The target was a glutaredoxin from unclassified Gammaproteobacteria.

Target sequence: MTVEVYTTKTCPYCFAAKDLLQKNKVTYKEYDVSFNPEMRRKLMNKTGLRTVPQVYINGKHVGGFTDLVNYFLANQ

Starting antibody Fv, numbered sequentially along the heavy (H:) and light (L:) chains, with target residues unprefixed: VH: EVQLEESGGGLVTPGGSLRLSCAASGYTFTPAMLSWVRQTPEKRLEWVAFIYAYTDSTSYPDTVKGRFTISRDDAKNTLYLQMSSLQSEDTAMYYCTRTTPEMDMYWGRGTTLTVSS VL: QAVVTQESALTTSPGETVTLTCRSSTGAITEDHGVNWVQEKPDHLFTGLIGATSKRMAGVPVRFSGSLIGGKAALTITGAQTEDEAIYFCALWLGYSVVFGGGTKLTVL

Co-folded model of the target and the binder:
């Protein structure tokens, strides 16, 4: 399982997403987009969303924190 | 729509303890940050505790760390703040808040704590 | 530790546009700080207005808007109303913590 998370340094729900992944013993790659307007623009173009966190699982966009919670509930 | 109502405030002598409660209603299943924020007599707002619903991760500023404990009871839809070693500087109106993943912040009505001899 | 500064008081008139600002001692405020704006009315009634810098909460009048201007967070009231007389706080998110500004008392005369 390949998990990628796009975050910033100050986003509280980015911290919550990482806590949730760690509690479920899931290894993930973090992409810090703080102060990186080009990466933020690329993320917006890919997702249609301006917000972080944004999570990909096996290359598929899952969404933000709420979507990550729902992903784990659906795959129990 | 989220509705929050605090209770349990009162008058406490220095060194005393008190537990605040916050009843939550009107929410569907959604993850959230739950917190306590206080407004001092000088009208300053200060965060005093956070808890995340799914992970139970908690966070406190240094000013209350070790004295305050945030907790929740999902069966009762209730948030708690256990306070001990209370000092006069803890005198404030205490609010529970709920902040959604979309960063919408909902506030309760507040409950007053007075720490006085 | 970050200090968040707001105007202590502003006066406006019904129908005028007024802008309240919020500044951080640690540098420019960005979208990453997820700024909230909160209104306090008598008797200690707090209502969220804006989250994530610019997102208006449901039920908040459209005359309230949030933005970033010159490294500050801004709350703009376009066409102020007498009921907008209140104290307004901004809040900056710093991970698992939040820092509130000192509040701006808005008077509408």
């Amino acid at each position: 399982m390949t998990v990628e998370v796009y975050t910033t340094k100050t986003c509280p729900y980015c911290f919550a997403a990482k806590d949730l992944l760690q509690k479920n013993k899931v290894t993930y790659k973090e992409y810090d987009v703080s102060f990186n307007p080009e990466m933020r623009r690329k993320l917006m173009n890919k997702t249609g969303l301006r917000t972080v966190p944004q999570v990909y699982i096996n290359g598929k966009h899952v969404g933000g924190f709420t979507d990550l919670v729902n992903y784990f509930l659906a795959n129990q | 729509e989220v509705q929050l109502e605090e209770s349990g405030g009162g008058l406490v002598t220095p060194g005393g303890s008190l537990r605040l409660s916050c009843a939550a209603s009107g929410y569907t299943f959604t993850p959230a940050m739950l917190s306590w924020v206080r407004q001092t007599p000088e009208k300053r707002l200060e965060w005093v505790a956070f808890i995340y619903a799914y992970t139970d991760s908690t966070s406190y500023p240094d000013t209350v760390k070790g004295r305050f404990t945030i907790s929740r009871d999902d069966a009762k839809n209730t948030l708690y703040l256990q306070m001990s070693s209370l000092q006069s500087e803890d005198t404030a109106m205490y609010y529970c808040t709920r902040t959604t993943p979309e960063m919408d912040m909902y506030w309760g009505r507040g409950t007053t704590l007075t720490v006085s001899s | 530790q970050a200090v968040v500064t707001q105007e202590s008081a502003l006066t406006t008139s019904p129908g005028e546009t007024v802008t309240l600002t919020c500044r951080s001692s640690t540098g420019a405020i960005t979208e990453d700080h997820g700024v909230n704006w909160v209104q306090e009315k008598p008797d200690h009634l707090f209502t969220g207005l804006i989250g994530a810098t610019s997102k208006r909460m449901a039920g908040v009048p459209v005359r309230f808007s949030g933005s970033l201007i010159g490294g500050k967070a801004a709350l703009t009231i376009t066409g102020a109303q007498t009921e907008d007389e209140a104290i307004y706080f901004c809040a900056l998110w710093l991970g698992y913590s939040v820092v509130f500004g000192g509040g701006t008392k808005l008077t509408v005369l």

All structures and outcomes described here are model predictions, unverified by experiment.

## Design 1: H:Ala32 and H:Ser57

With methionine in place of H:Ala32 and glutamate in place of H:Ser57, the modelled interaction got weaker. Methionine, like alanine, only grazed Tyr13. Glutamate gave up the serine's hydrogen bond to Asp19 and put one acid near another, a plausible cause. The starting antibody remained the current lead.

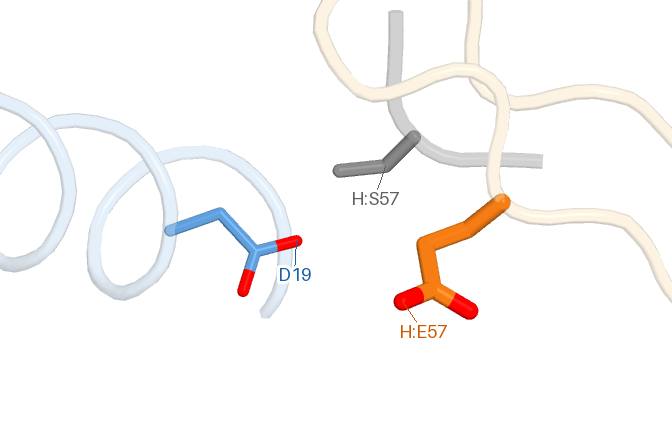
Glutamate in place of H:Ser57 near Asp19, with the old side chain gray, the new one orange and the target blue. Only one of the repeated predictions is pictured each time, with dashes for its possible hydrogen bonds; the discussion ignores those that don't recur across predictions.

## Design 2: L:Asp32 and L:Tyr96

Proline in place of L:Asp32 and arginine in place of L:Tyr96 were predicted to improve binding, and both were carried forward. Arginine still lay against Phe15 and replaced the tyrosine's hydrogen bond to Asp19 with a salt bridge. Proline surrendered the aspartate's links to Thr8, Thr10 and Arg40, while neighbouring L:Glu31 picked up Thr8. Neither mutation was tested alone.

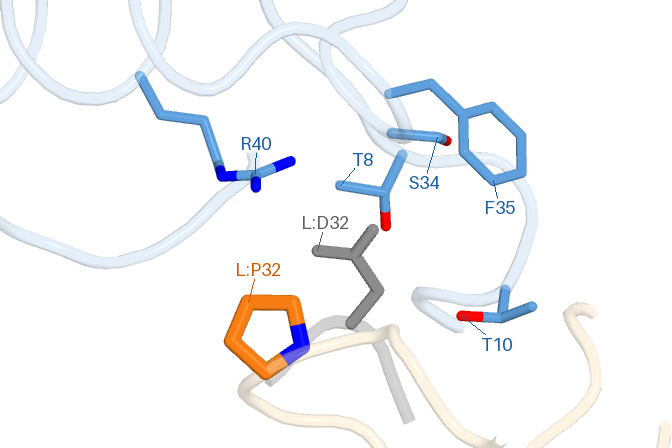
Proline in place of L:Asp32, with Thr8, Thr10 and Arg40.

## Design 3: H:Ser57 and L:His33

Valine in place of H:Ser57 and phenylalanine in place of L:His33 left predicted binding about level, so the current lead stood. The ring nestled among Thr8, Arg40, Arg50, Thr51 and Val52, but hydrogen bonds from serine to Asp19 and from histidine to the Arg50 backbone disappeared. These effects may have cancelled.

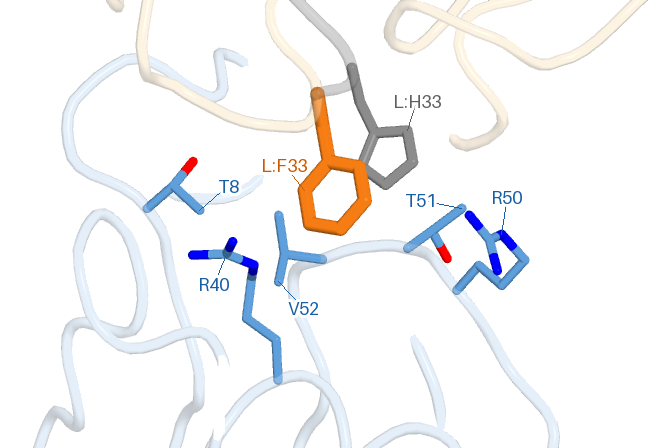
Phenylalanine in place of L:His33, among Thr8, Arg40, Arg50, Thr51 and Val52.

## Design 4: L:Gly95 and L:Arg96

Aspartate in place of L:Gly95, together with lysine in place of L:Arg96, was expected to hurt. The glycine's backbone had hydrogen-bonded to that of Thr10, and aspartate lost this close approach. Lysine kept the positive charge and the Phe15 contact, yet made no salt bridge to Asp19.

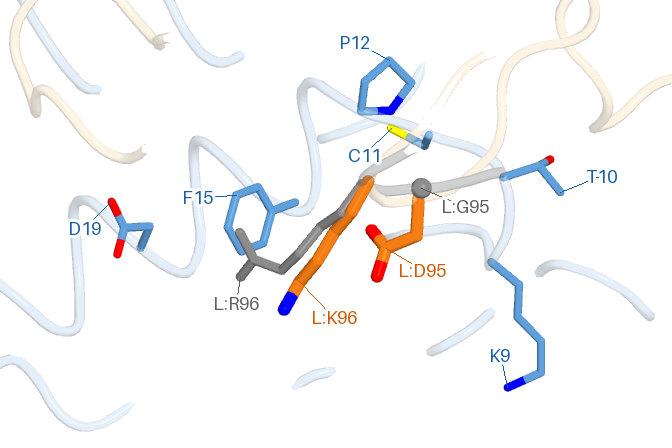
Aspartate in place of L:Gly95 and lysine in place of L:Arg96, near Thr10, Phe15 and Asp19.

## Design 5: H:Met33 and L:Gly95

Valine in place of H:Met33 and alanine in place of L:Gly95 brought a large predicted loss. Valine held Tyr13 but no longer reached Pro12. Even with alanine's small methyl group, the backbone bond to Thr10 vanished, suggesting that this loop needed glycine's compactness or conformational freedom.

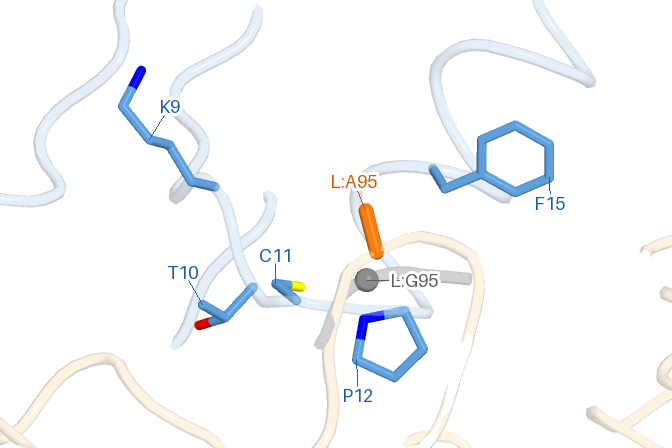
Alanine in place of L:Gly95, beside the target segment from Lys9 to Pro12.

## Design 6: H:Met33

Glutamine in place of H:Met33 was predicted to bind better and joined the current lead. It retained the packing and backbone hydrogen bond with Tyr13 while releasing Pro12, so the contacts did not explain the gain. That Pro12 contact was apparently dispensable, which pointed further suspicion at the alanine in the previous design.

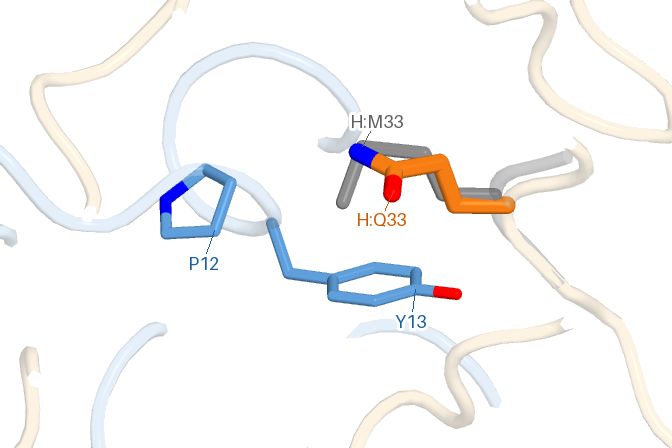
Glutamine in place of H:Met33, beside Pro12 and Tyr13.

## Design 7: H:Tyr52

Phenylalanine in place of H:Tyr52 was predicted to impair binding. The ring sat against Pro12, Tyr13 and Ala16, but without a hydroxyl it could not hydrogen-bond to the Pro12 backbone. Packing alone seemed a poor substitute for that bond.

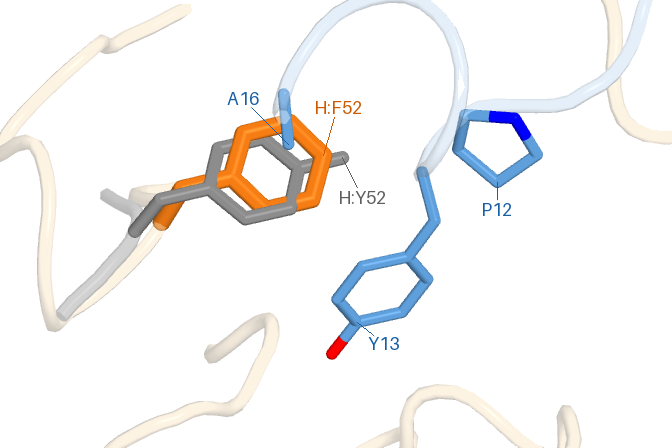
Phenylalanine in place of H:Tyr52, with Pro12, Tyr13 and Ala16.

## Design 8: H:Pro31

The modelled interaction got weaker with serine in place of H:Pro31. Proline had rested on the helical patch of Phe65, Thr66 and Val69, whereas serine only brushed Tyr13. A small polar residue probably covered this largely greasy surface poorly, and may also have loosened the loop.

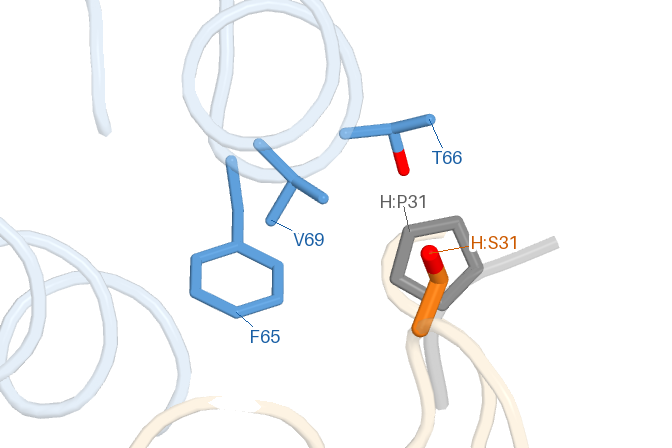
Serine in place of H:Pro31, with Phe65, Thr66 and Val69.

## Design 9: H:Ala53 and L:Gly34

Glutamate in place of H:Ala53 and phenylalanine in place of L:Gly34 gave a predicted gain, and both entered the current lead. Neither original residue had made a lasting contact. Glutamate merely skimmed Phe65, but phenylalanine settled against Cys11, Pro12 and Val52, and L:Glu31 formed a salt bridge with Arg40. Covering that hydrophobic patch seemed the likelier explanation, though the mutations were not separated.

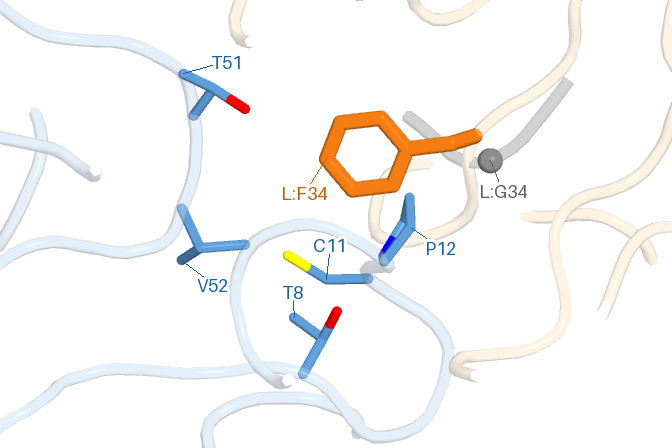
Phenylalanine in place of L:Gly34, with Cys11, Pro12 and Val52.

## Design 10: H:Tyr52 and L:Gly95

With arginine in place of H:Tyr52 and aspartate in place of L:Gly95, the antibody was predicted to bind much worse. Arginine preserved the Pro12 hydrogen bond and the Ala16 contact but let go of Tyr13. Aspartate again broke the backbone pairing with Thr10. Either loss could have contributed.

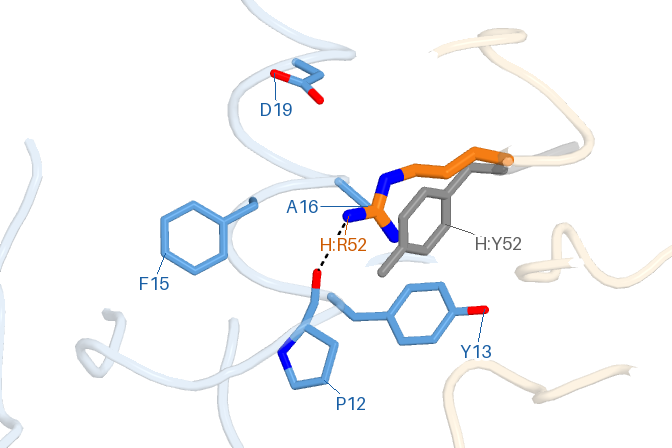
Arginine in place of H:Tyr52, near Pro12, Tyr13 and Ala16.

## Design 11: L:Phe34 and L:Arg96

Tyrosine in place of both L:Phe34 and L:Arg96 made the modelled interaction far weaker. L:Tyr34 traded packing against Val52 for a hydrogen bond to its backbone, perhaps an awkward fit in a hydrophobic spot. L:Tyr96 kept Phe15 but forfeited the Asp19 salt bridge, without regaining the starting tyrosine's hydrogen bonds.

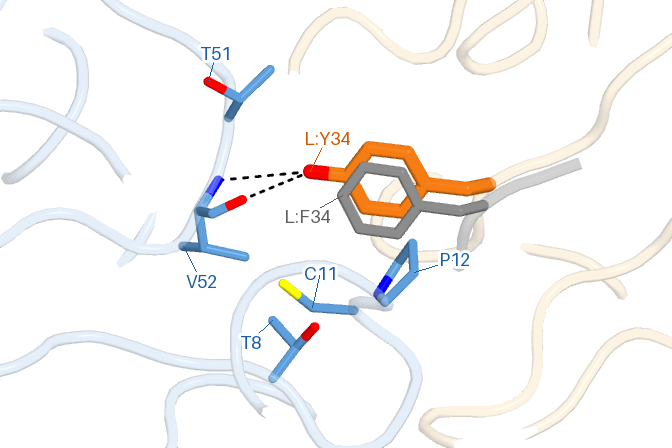
Tyrosine in place of L:Phe34, near Cys11, Pro12 and Val52.

## Design 12: L:Pro32 and L:Gly95

Lysine in place of L:Pro32 and arginine in place of L:Gly95 were expected to hurt badly. Proline had leaned on Thr8 and Arg40. Lysine found hydrogen bonds to Thr10 and Ser34, but brought its positive charge close to Arg40. Meanwhile, arginine lost the glycine's backbone bond to Thr10, probably compounding the repulsion.

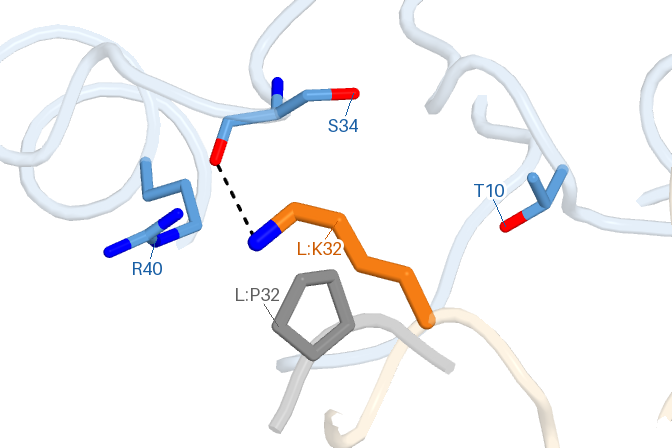
Lysine in place of L:Pro32, near Thr10, Ser34 and Arg40, with the old binder laid onto the new pose.

## Design 13: H:Thr28

Leucine in place of H:Thr28 made essentially no predicted difference and was not kept. Neither side chain engaged the target steadily, so the extra hydrophobic bulk presumably had nothing to bury itself against.

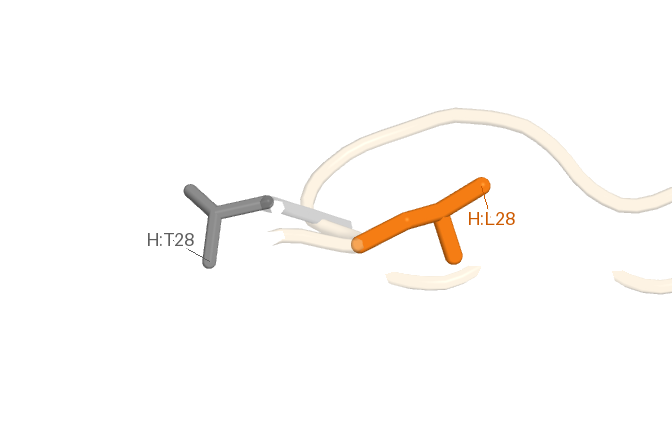
Leucine in place of H:Thr28, with no target residue close enough to draw.

## Design 14: H:Tyr54 and L:Trp93

A predicted loss followed from phenylalanine in place of H:Tyr54 and arginine in place of L:Trp93. Phenylalanine retained Val69 and the backbone bond to Lys23, but lost the tyrosine's reach to Leu20 and Leu73. Arginine still touched Pro12, though probably less snugly than a broad indole ring.

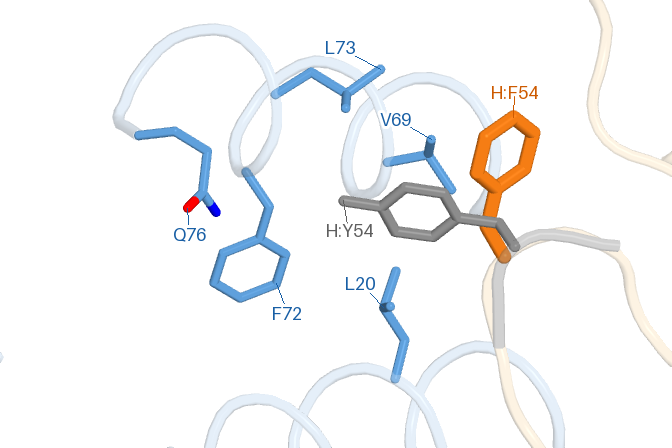
Phenylalanine in place of H:Tyr54, near Leu20, Val69 and Leu73.

## Design 15: H:Tyr54 and H:Thr55

Methionine in place of H:Tyr54 and glutamate in place of H:Thr55 were predicted to impair binding severely. Methionine held only Val69, glutamate lost the threonine's packing against Leu20 and Phe65, and neither backbone still bonded to Lys23. An acid beside hydrophobic residues and Asp19 was probably a poor match.

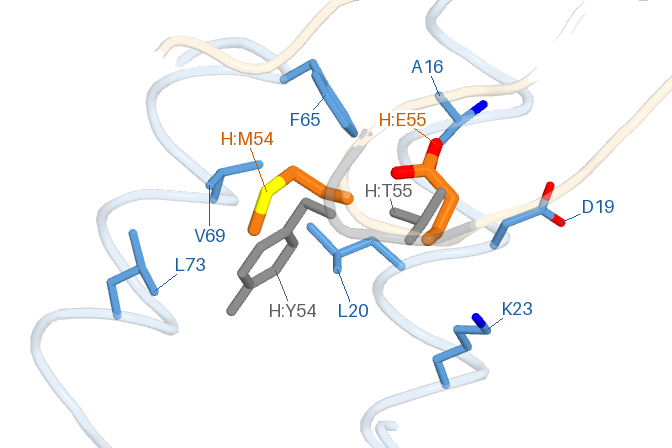
Methionine in place of H:Tyr54 and glutamate in place of H:Thr55, near Asp19, Leu20, Lys23, Phe65 and Val69.

## Design 16: H:Thr55 and L:Arg96

Valine in place of H:Thr55 and isoleucine in place of L:Arg96 were predicted to bind worse. Valine, similar in shape to threonine, preserved its contacts and also touched Asp19. Isoleucine kept Phe15 but could not form the Asp19 salt bridge, making it the likelier cause.

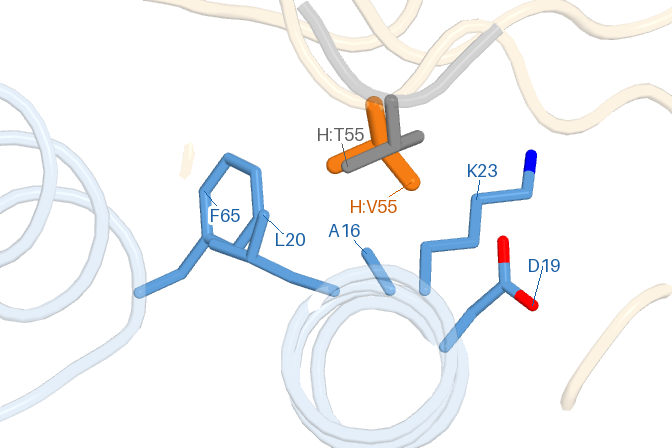
Valine in place of H:Thr55, near Asp19, Leu20, Lys23 and Phe65.

## Design 17: H:Tyr54 and L:Phe34

Arginine in place of H:Tyr54 and leucine in place of L:Phe34 left the modelled interaction roughly unchanged, and the current lead stayed. Arginine kept Lys23 and Val69 but dropped Leu20 and Leu73, while leucine retained only Cys11. H:Pro31 gained Phe65 and Thr66, yet the contacts did not clearly explain this tolerance.

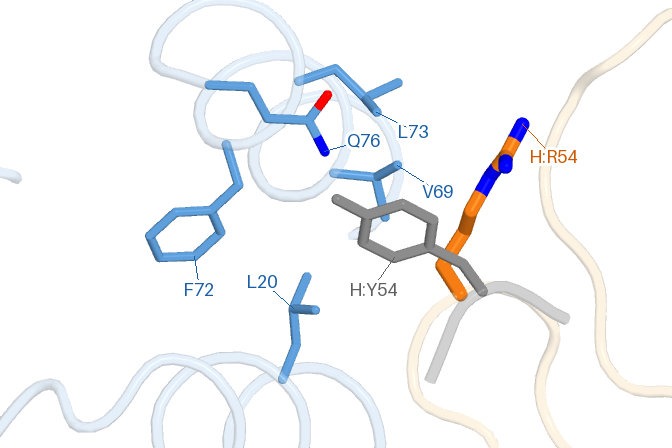
Arginine in place of H:Tyr54, near Leu20, Val69 and Leu73.

## What the predictions favor

Design 9 was the best overall, with a confidently modelled interface and far better predicted binding than the start. It carried H:Gln33, H:Glu53, L:Pro32, L:Phe34 and L:Arg96.

Its sequence: VH: EVQLEESGGGLVTPGGSLRLSCAASGYTFTPAQLSWVRQTPEKRLEWVAFIYEYTDSTSYPDTVKGRFTISRDDAKNTLYLQMSSLQSEDTAMYYCTRTTPEMDMYWGRGTTLTVSS VL: QAVVTQESALTTSPGETVTLTCRSSTGAITEPHFVNWVQEKPDHLFTGLIGATSKRMAGVPVRFSGSLIGGKAALTITGAQTEDEAIYFCALWLGRSVVFGGGTKLTVL

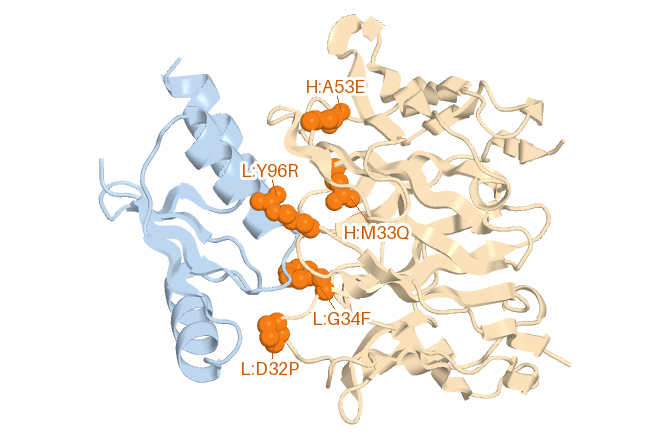
The final complex, with the target pale blue, the binder pale orange and side chains differing from the start as orange spheres.

The predictions favored surrounding Pro12 and Tyr13 with aromatic and nonpolar side chains: H:Tyr52, H:Pro101, H:Met103, L:Trp93 and L:Phe34, although leucine was tolerated at the last of these alongside another mutation. The hydroxyl of H:Tyr52 appeared important, and glutamine was preferred to methionine at H:33.

At the edges, they favored arginine at L:96 to span Phe15 and Asp19, and glycine at L:95 for backbone pairing with Thr10. Every design replacing either was predicted to bind worse, though always with a second mutation. The patch around Leu20, Phe65 and Val69 suited proline at H:31, a small uncharged residue at H:55 and tyrosine, or possibly arginine, at H:54.

The changes to avoid, by these predictions, were acids near Asp19, a positive charge beside Arg40, any side chain at L:95, and giving up the Pro12 hydrogen bond for packing alone.